Side-chain replacements in a nanobody against an Evtepia gabavorous sporulation protein

The site on this sporulation protein from Evtepia gabavorous is a largely helical surface where charged side chains lie among nonpolar ones. A binder must cover the nonpolar groups without stripping the charges of water and leaving them unpaired.

Target sequence: MKLILQSTLRSLGITEKYAGFSLAVTAISLCFERPSRLRSVTKEVYWETAELHGCNRSDVERNIRTVIHHAWKVNRPGLQALSEYPLLAPPSVSDFLQIMVSHLKKAMLPIQGTNAG

Starting nanobody sequence: QVQLQESGGGLVQAGESLRLSCAASGGTFSIYFMGWFRQAPGKEREFVASIVWNGGRTYAMDFVKGRFTISRDNSKNTLYLQMNSLKPEDTAVYYCAADTTGFILRGADDADYWGQGTQVTVSS

All structures and binding outcomes here are computational predictions, and none has been measured.

At the start, the binder's CDR1 and CDR2 loops meet target E48, L52 and H53, while CDR3 spans target K2 and the helix bearing V25, T26, S29 and E33. Each round makes several replacements in the template, the best design so far.

1. The modeled complex suggests that N54I, G55S and F103W together tighten binding relative to the starting template. In CDR3, W103 keeps the phenylalanine's contacts with target M1, K2, L5, V25 and S29 and extends to target F32 and L104. In CDR2, I54 gains packing against target H53, while S55 only grazes E51. Binder Y32 gains a hydrogen bond to target S22, and binder Y59 loses its bond to E48. Added nonpolar burial plausibly explains the gain, though no replacement is isolated. This variant becomes the template.

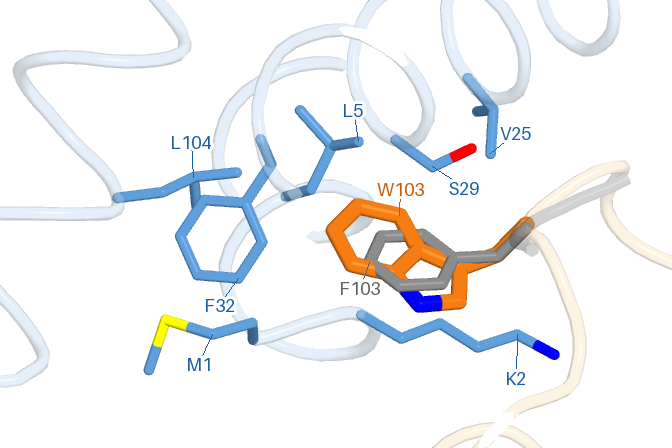
F103W among target M1, K2, L5, V25, S29, F32 and L104, with the old side chain gray, the new one orange and target residues blue. In every panel, a dashed line is a polar contact in that particular model; the discussion ignores those that don't recur across predictions.

2. Swapped into the template, S55G, W103F, A108V and D109E are predicted to impair binding severely. The variant has no reliable pose. Binder positions 55, 108 and 109 have little or no target contact in the template, so shrinking the ring that reaches target F32 and L104 is the likeliest cause. The template stands.

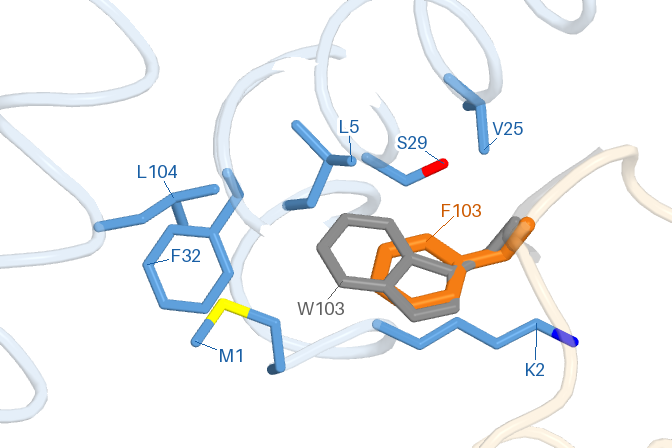
W103F beside target M1, L5, V25, F32 and L104.

3. Y32F, S55T, G102A and R106S are computed to be unfavorable for binding. Binder F32 loses contact with target S22, S106 trades a salt bridge with target E33 for a hydrogen bond, and binder F33 comes off target L52. Binder A102 keeps its backbone bond to target T26 and adds packing against S22, while binder T55 makes only glancing contact. The cost may be shared, and nothing is kept.

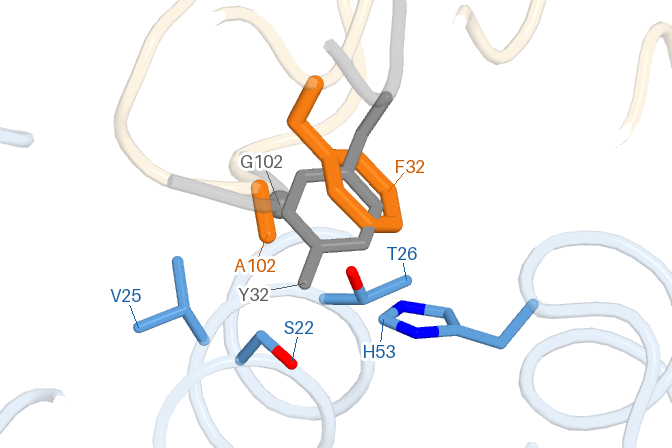
G102A and Y32F with target S22, V25, T26 and H53.

4. The modeled interaction of the R57Q, W103F and D112R variant loses much strength against the template, which is retained. No dependable pose emerges. The replacements remove the charge paired with target E48 and E51, shrink the CDR3 ring, and put a positive charge where aspartate paired with target K2. Any of these could contribute.

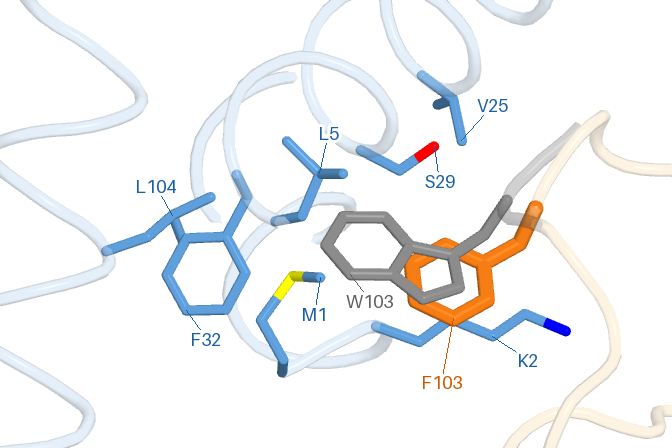
W103F with target K2, L5, S29, F32 and L104.

5. Per the model, binding after Y32P, S55T, R57G and D109P moves sharply downward from the template. The complex is too uncertain to read. Glycine cannot reproduce the salt bridges of binder R57 with target E48 and E51. Proline removes the CDR1 ring lying against target S22 and H53 and may also distort the loops. The set is dropped.

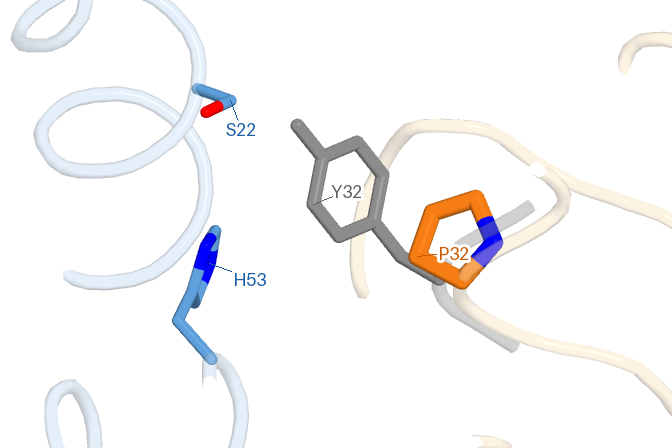
Y32P laid onto the template's pose, near target S22 and H53.

6. I104F, R106N, A111E and D112Y seem to diminish predicted affinity greatly, leaving no credible pose and the same template. Binder I104 rests on target S29 and L30, where a phenyl ring may fit poorly. The variant also gives up the charges that pair binder R106 with target E33 and binder D112 with target K2.

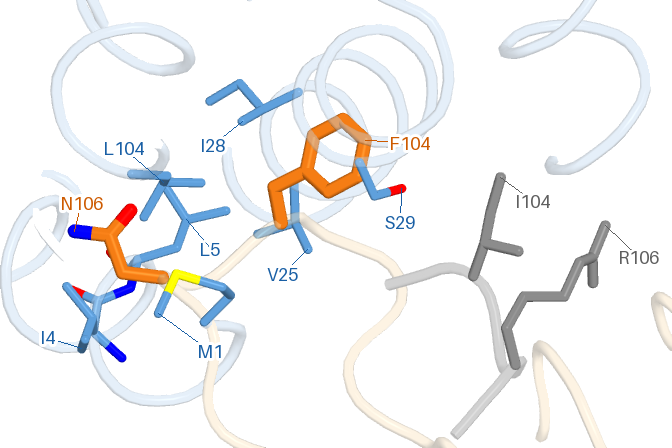
I104F and R106N laid onto the template's pose, with target residues including L5, V25, I28 and S29.

7. Modeling suggests that Y32L, D99R, D110Q and D112P loosen binding markedly versus the template. The variant cannot be placed reliably and is discarded. In the template, binder D99 and D112 form salt bridges with target K2, and the backbone of binder D110 hydrogen-bonds to it. Removing these acids and adding arginine probably makes the loop inhospitable to a lysine.

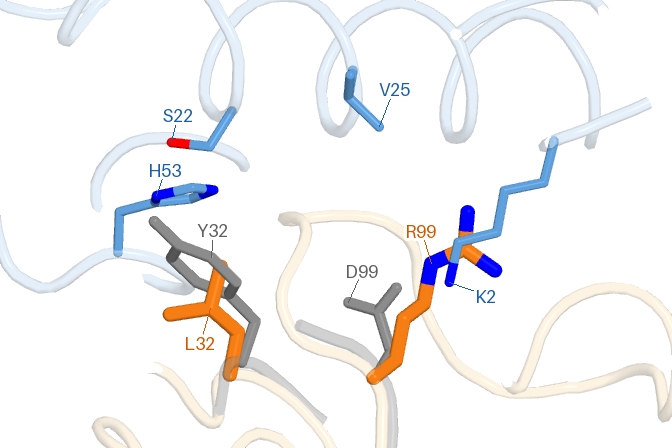
Y32L and D99R laid onto the template's pose, with target K2, S22, V25 and H53.

8. Introduced into the template, R57H, R106K and D110E strongly impair predicted binding. Binder K106 preserves the salt bridge to target E33, and binder E110 the backbone bond to K2. H57 in CDR2, however, loses the salt bridges to target E48 and E51 and merely brushes E51 and L52. This points to histidine, shorter and mostly uncharged, as a poor substitute for arginine here. The template is unchanged.

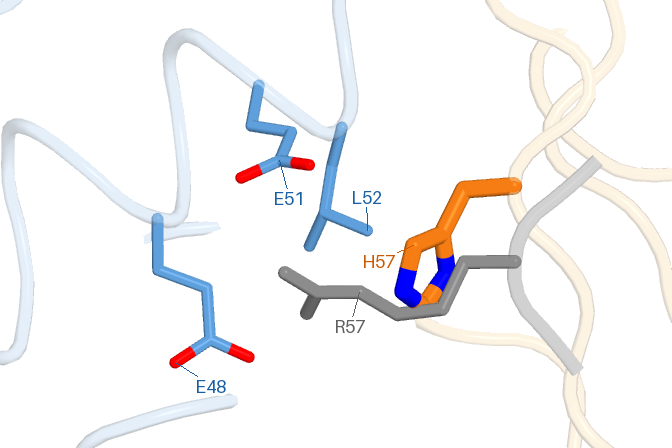
R57H beside target E48, E51 and L52.

9. I54F, S55T, D99S and D112S are expected to be highly unfavorable for binding and are not adopted. No trustworthy pose results. Serines cannot balance the charge of target K2 as the aspartates do, which echoes round 7, although the bulkier binder F54 might also crowd target H53.

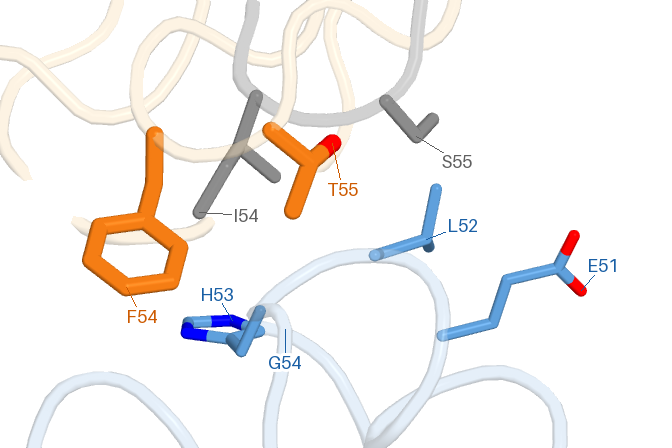
I54F and S55T with target E51, L52, H53 and G54.

10. The computed interaction of the F33S, S55G and T101I variant loses strength against the template. Binder I101 extends the threonine's contact with target K2 to Q6, F21 and V25. However, binder S33 no longer reaches target L52, binder Y32 shifts its hydrogen bond from target S22 to H53, and W103 loses target F32. Lost aromatic packing appears to outweigh the new contacts, and the template stays.

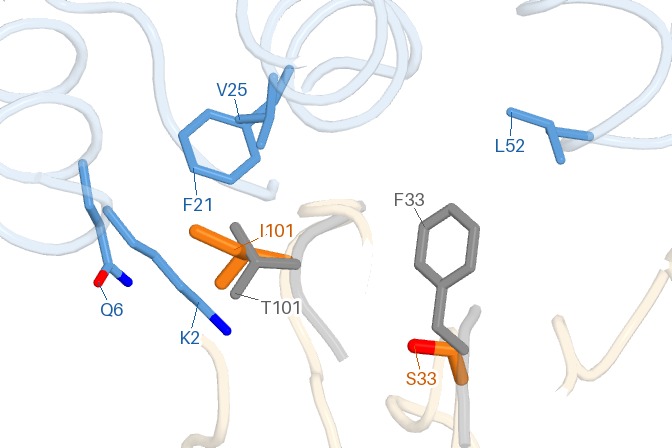
T101I and F33S with target K2, Q6, F21, V25 and L52.

11. Per the model, binding after I104L, R106S, D109S and D112N falls far below that of the template, which carries on. The pose is unresolved. Asparagine resembles binder D112 in size but lacks its charge for target K2, and leucine alters the branching that lies against target S29 and L30. Either could matter, as could the accompanying replacements.

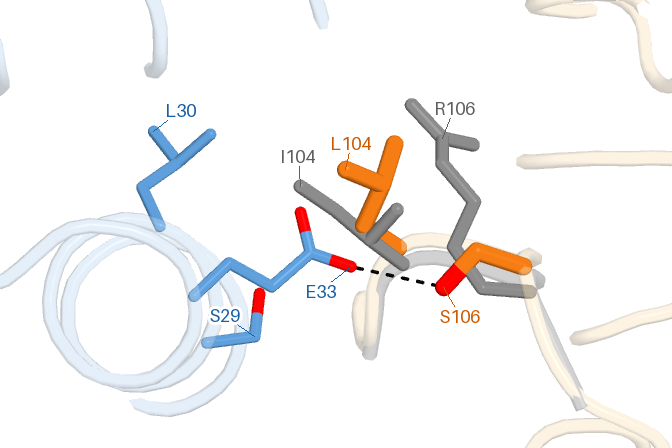
I104L and R106S with target S29, L30 and E33.

12. I54Y, T101H, W103L and I104H appear to cut modeled affinity steeply and are rejected. With no convincing pose, the cause can only be inferred. Leucine probably cannot cover the tryptophan's broad footprint, including target L5, V25 and F32, while histidine brings a polar ring toward target L30.

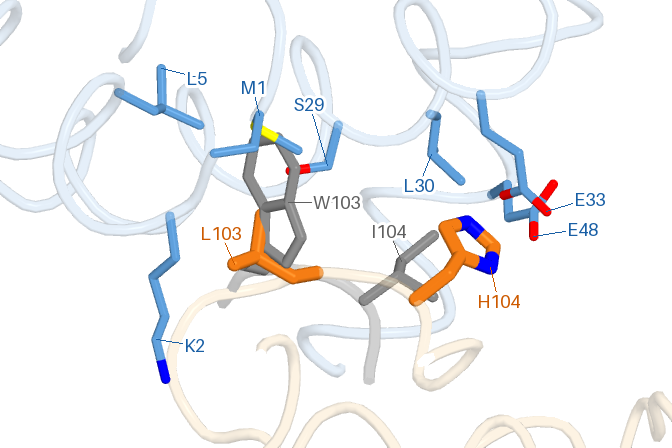
W103L and I104H with target residues including M1, K2, L5, S29 and L30.

13. The prediction suggests that S55D, I104N and R106L loosen binding greatly versus the template. No settled pose is found, and the template holds. Asparagine is a poor nonpolar partner for target L30, binder D55 may repel target E51, and leucine cannot pair with target E33.

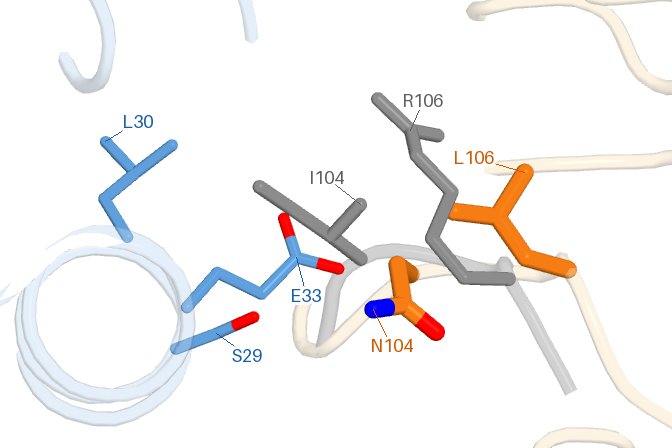
I104N and R106L with target S29, L30 and E33.

14. Swapped into the template, Y32F, V52R, T101M and R106F boost predicted binding. Binder R52 keeps the valine's packing against target L52 and adds salt bridges to E48 and E51. Binder M101 reaches beyond target K2 to Q6 and V25. Binder F32 gives up a hydrogen bond but lies against target S22, L52 and H53. F106 makes no lasting contact, so the salt bridge to target E33 disappears, although binder L105 now packs there. The new charge pairing and burial probably outweigh these losses, and this variant becomes the template.

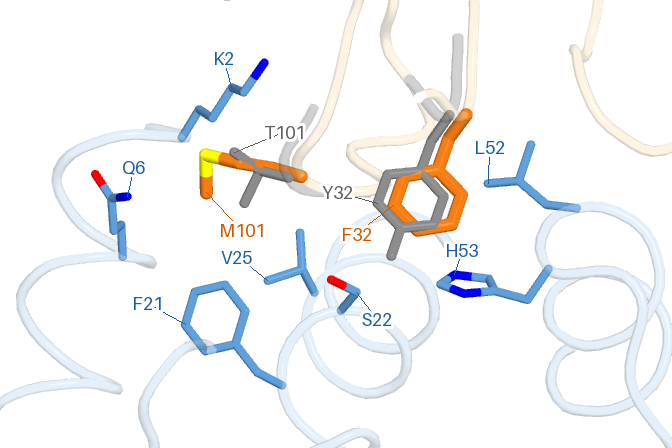
T101M and Y32F with target K2, Q6, F21, S22, V25, L52 and H53.

15. R52K, T100V, G102N and L105E are predicted to be very unfavorable for binding and are not carried forward. The variant lacks a reliable pose. Binder L105 lies against target F32 and E33, where glutamate would probably be repelled. Asparagine may crowd the backbone bond from binder G102 to target T26, and lysine may bridge target E48 and E51 less well than arginine.

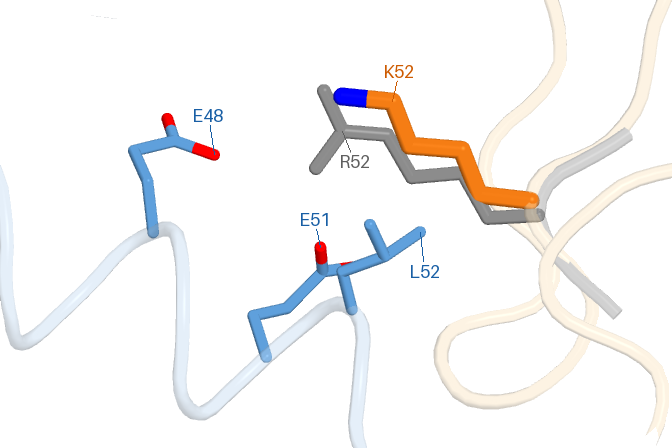
R52K laid onto the template's pose, beside target E48, E51 and L52.

16. The interaction of the F32Y, F33L, G102A and I104F variant is modeled as far weaker than the template's, and the template remains. Its placement is uncertain. Earlier templates tolerate binder Y32, so suspicion falls more on losing the ring against target L52, or on added bulk near target T26, S29 and L30.

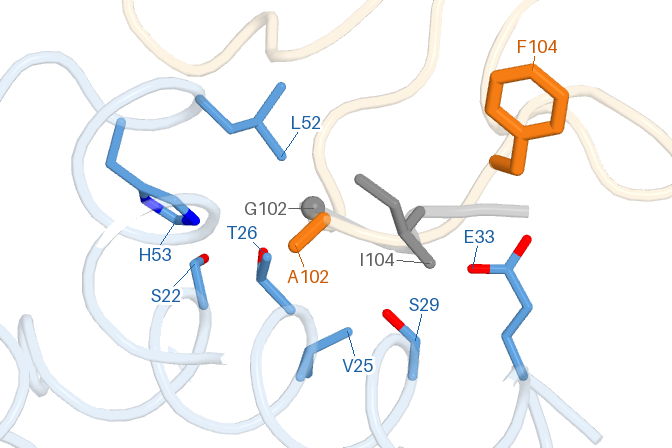
I104F and G102A laid onto the template's pose, with target residues including S22, V25, T26, S29 and E33.

The best design is the round 14 variant, which carries Y32F, V52R, N54I, G55S, T101M, F103W and R106F. Its interface is modeled with confidence, and its predicted binding is far better than that of the start.

Final sequence: QVQLQESGGGLVQAGESLRLSCAASGGTFSIFFMGWFRQAPGKEREFVASIRWISGRTYAMDFVKGRFTISRDNSKNTLYLQMNSLKPEDTAVYYCAADTMGWILFGADDADYWGQGTQVTVSS

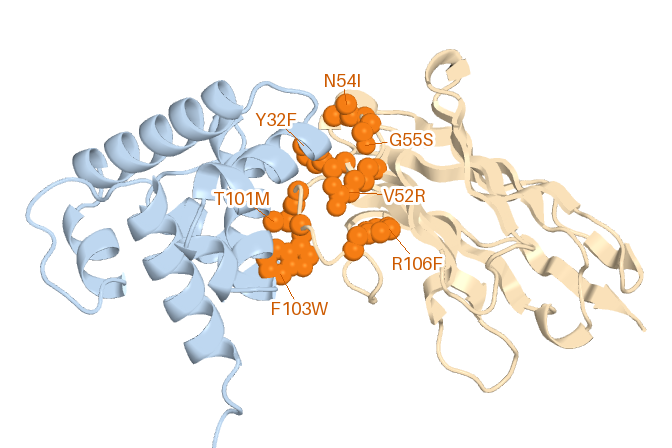
The whole final complex, with the target pale blue, the binder pale orange and side chains that differ from the start as orange spheres.

Because replacements always come in groups, preferences at single positions are inferences. The predictions favor a nonpolar CDR3 core: a large aromatic, W103, across target L5, V25, F32 and L104; a branched I104 on target S29 and L30; M101 reaching target Q6 and V25; and L105 against target F32 and E33. Glycine appears to suit binder position 102, whose backbone bonds to target T26. In CDR1 and CDR2, aromatic rings at 32 and 33 and isoleucine at 54 cover target L52 and H53.

Around this packing, the predictions favor complementary charge, with binder D99 and D112 at target K2 and binder R52 and R57 at target E48 and E51. The hydroxyl of binder Y32 and the salt bridge to target E33 appear dispensable. The changes to avoid are neutralizing or reversing the acids facing target K2, removing binder R57 or the F33 ring, shrinking W103, replacing I104, and placing an acid beside the target's glutamates.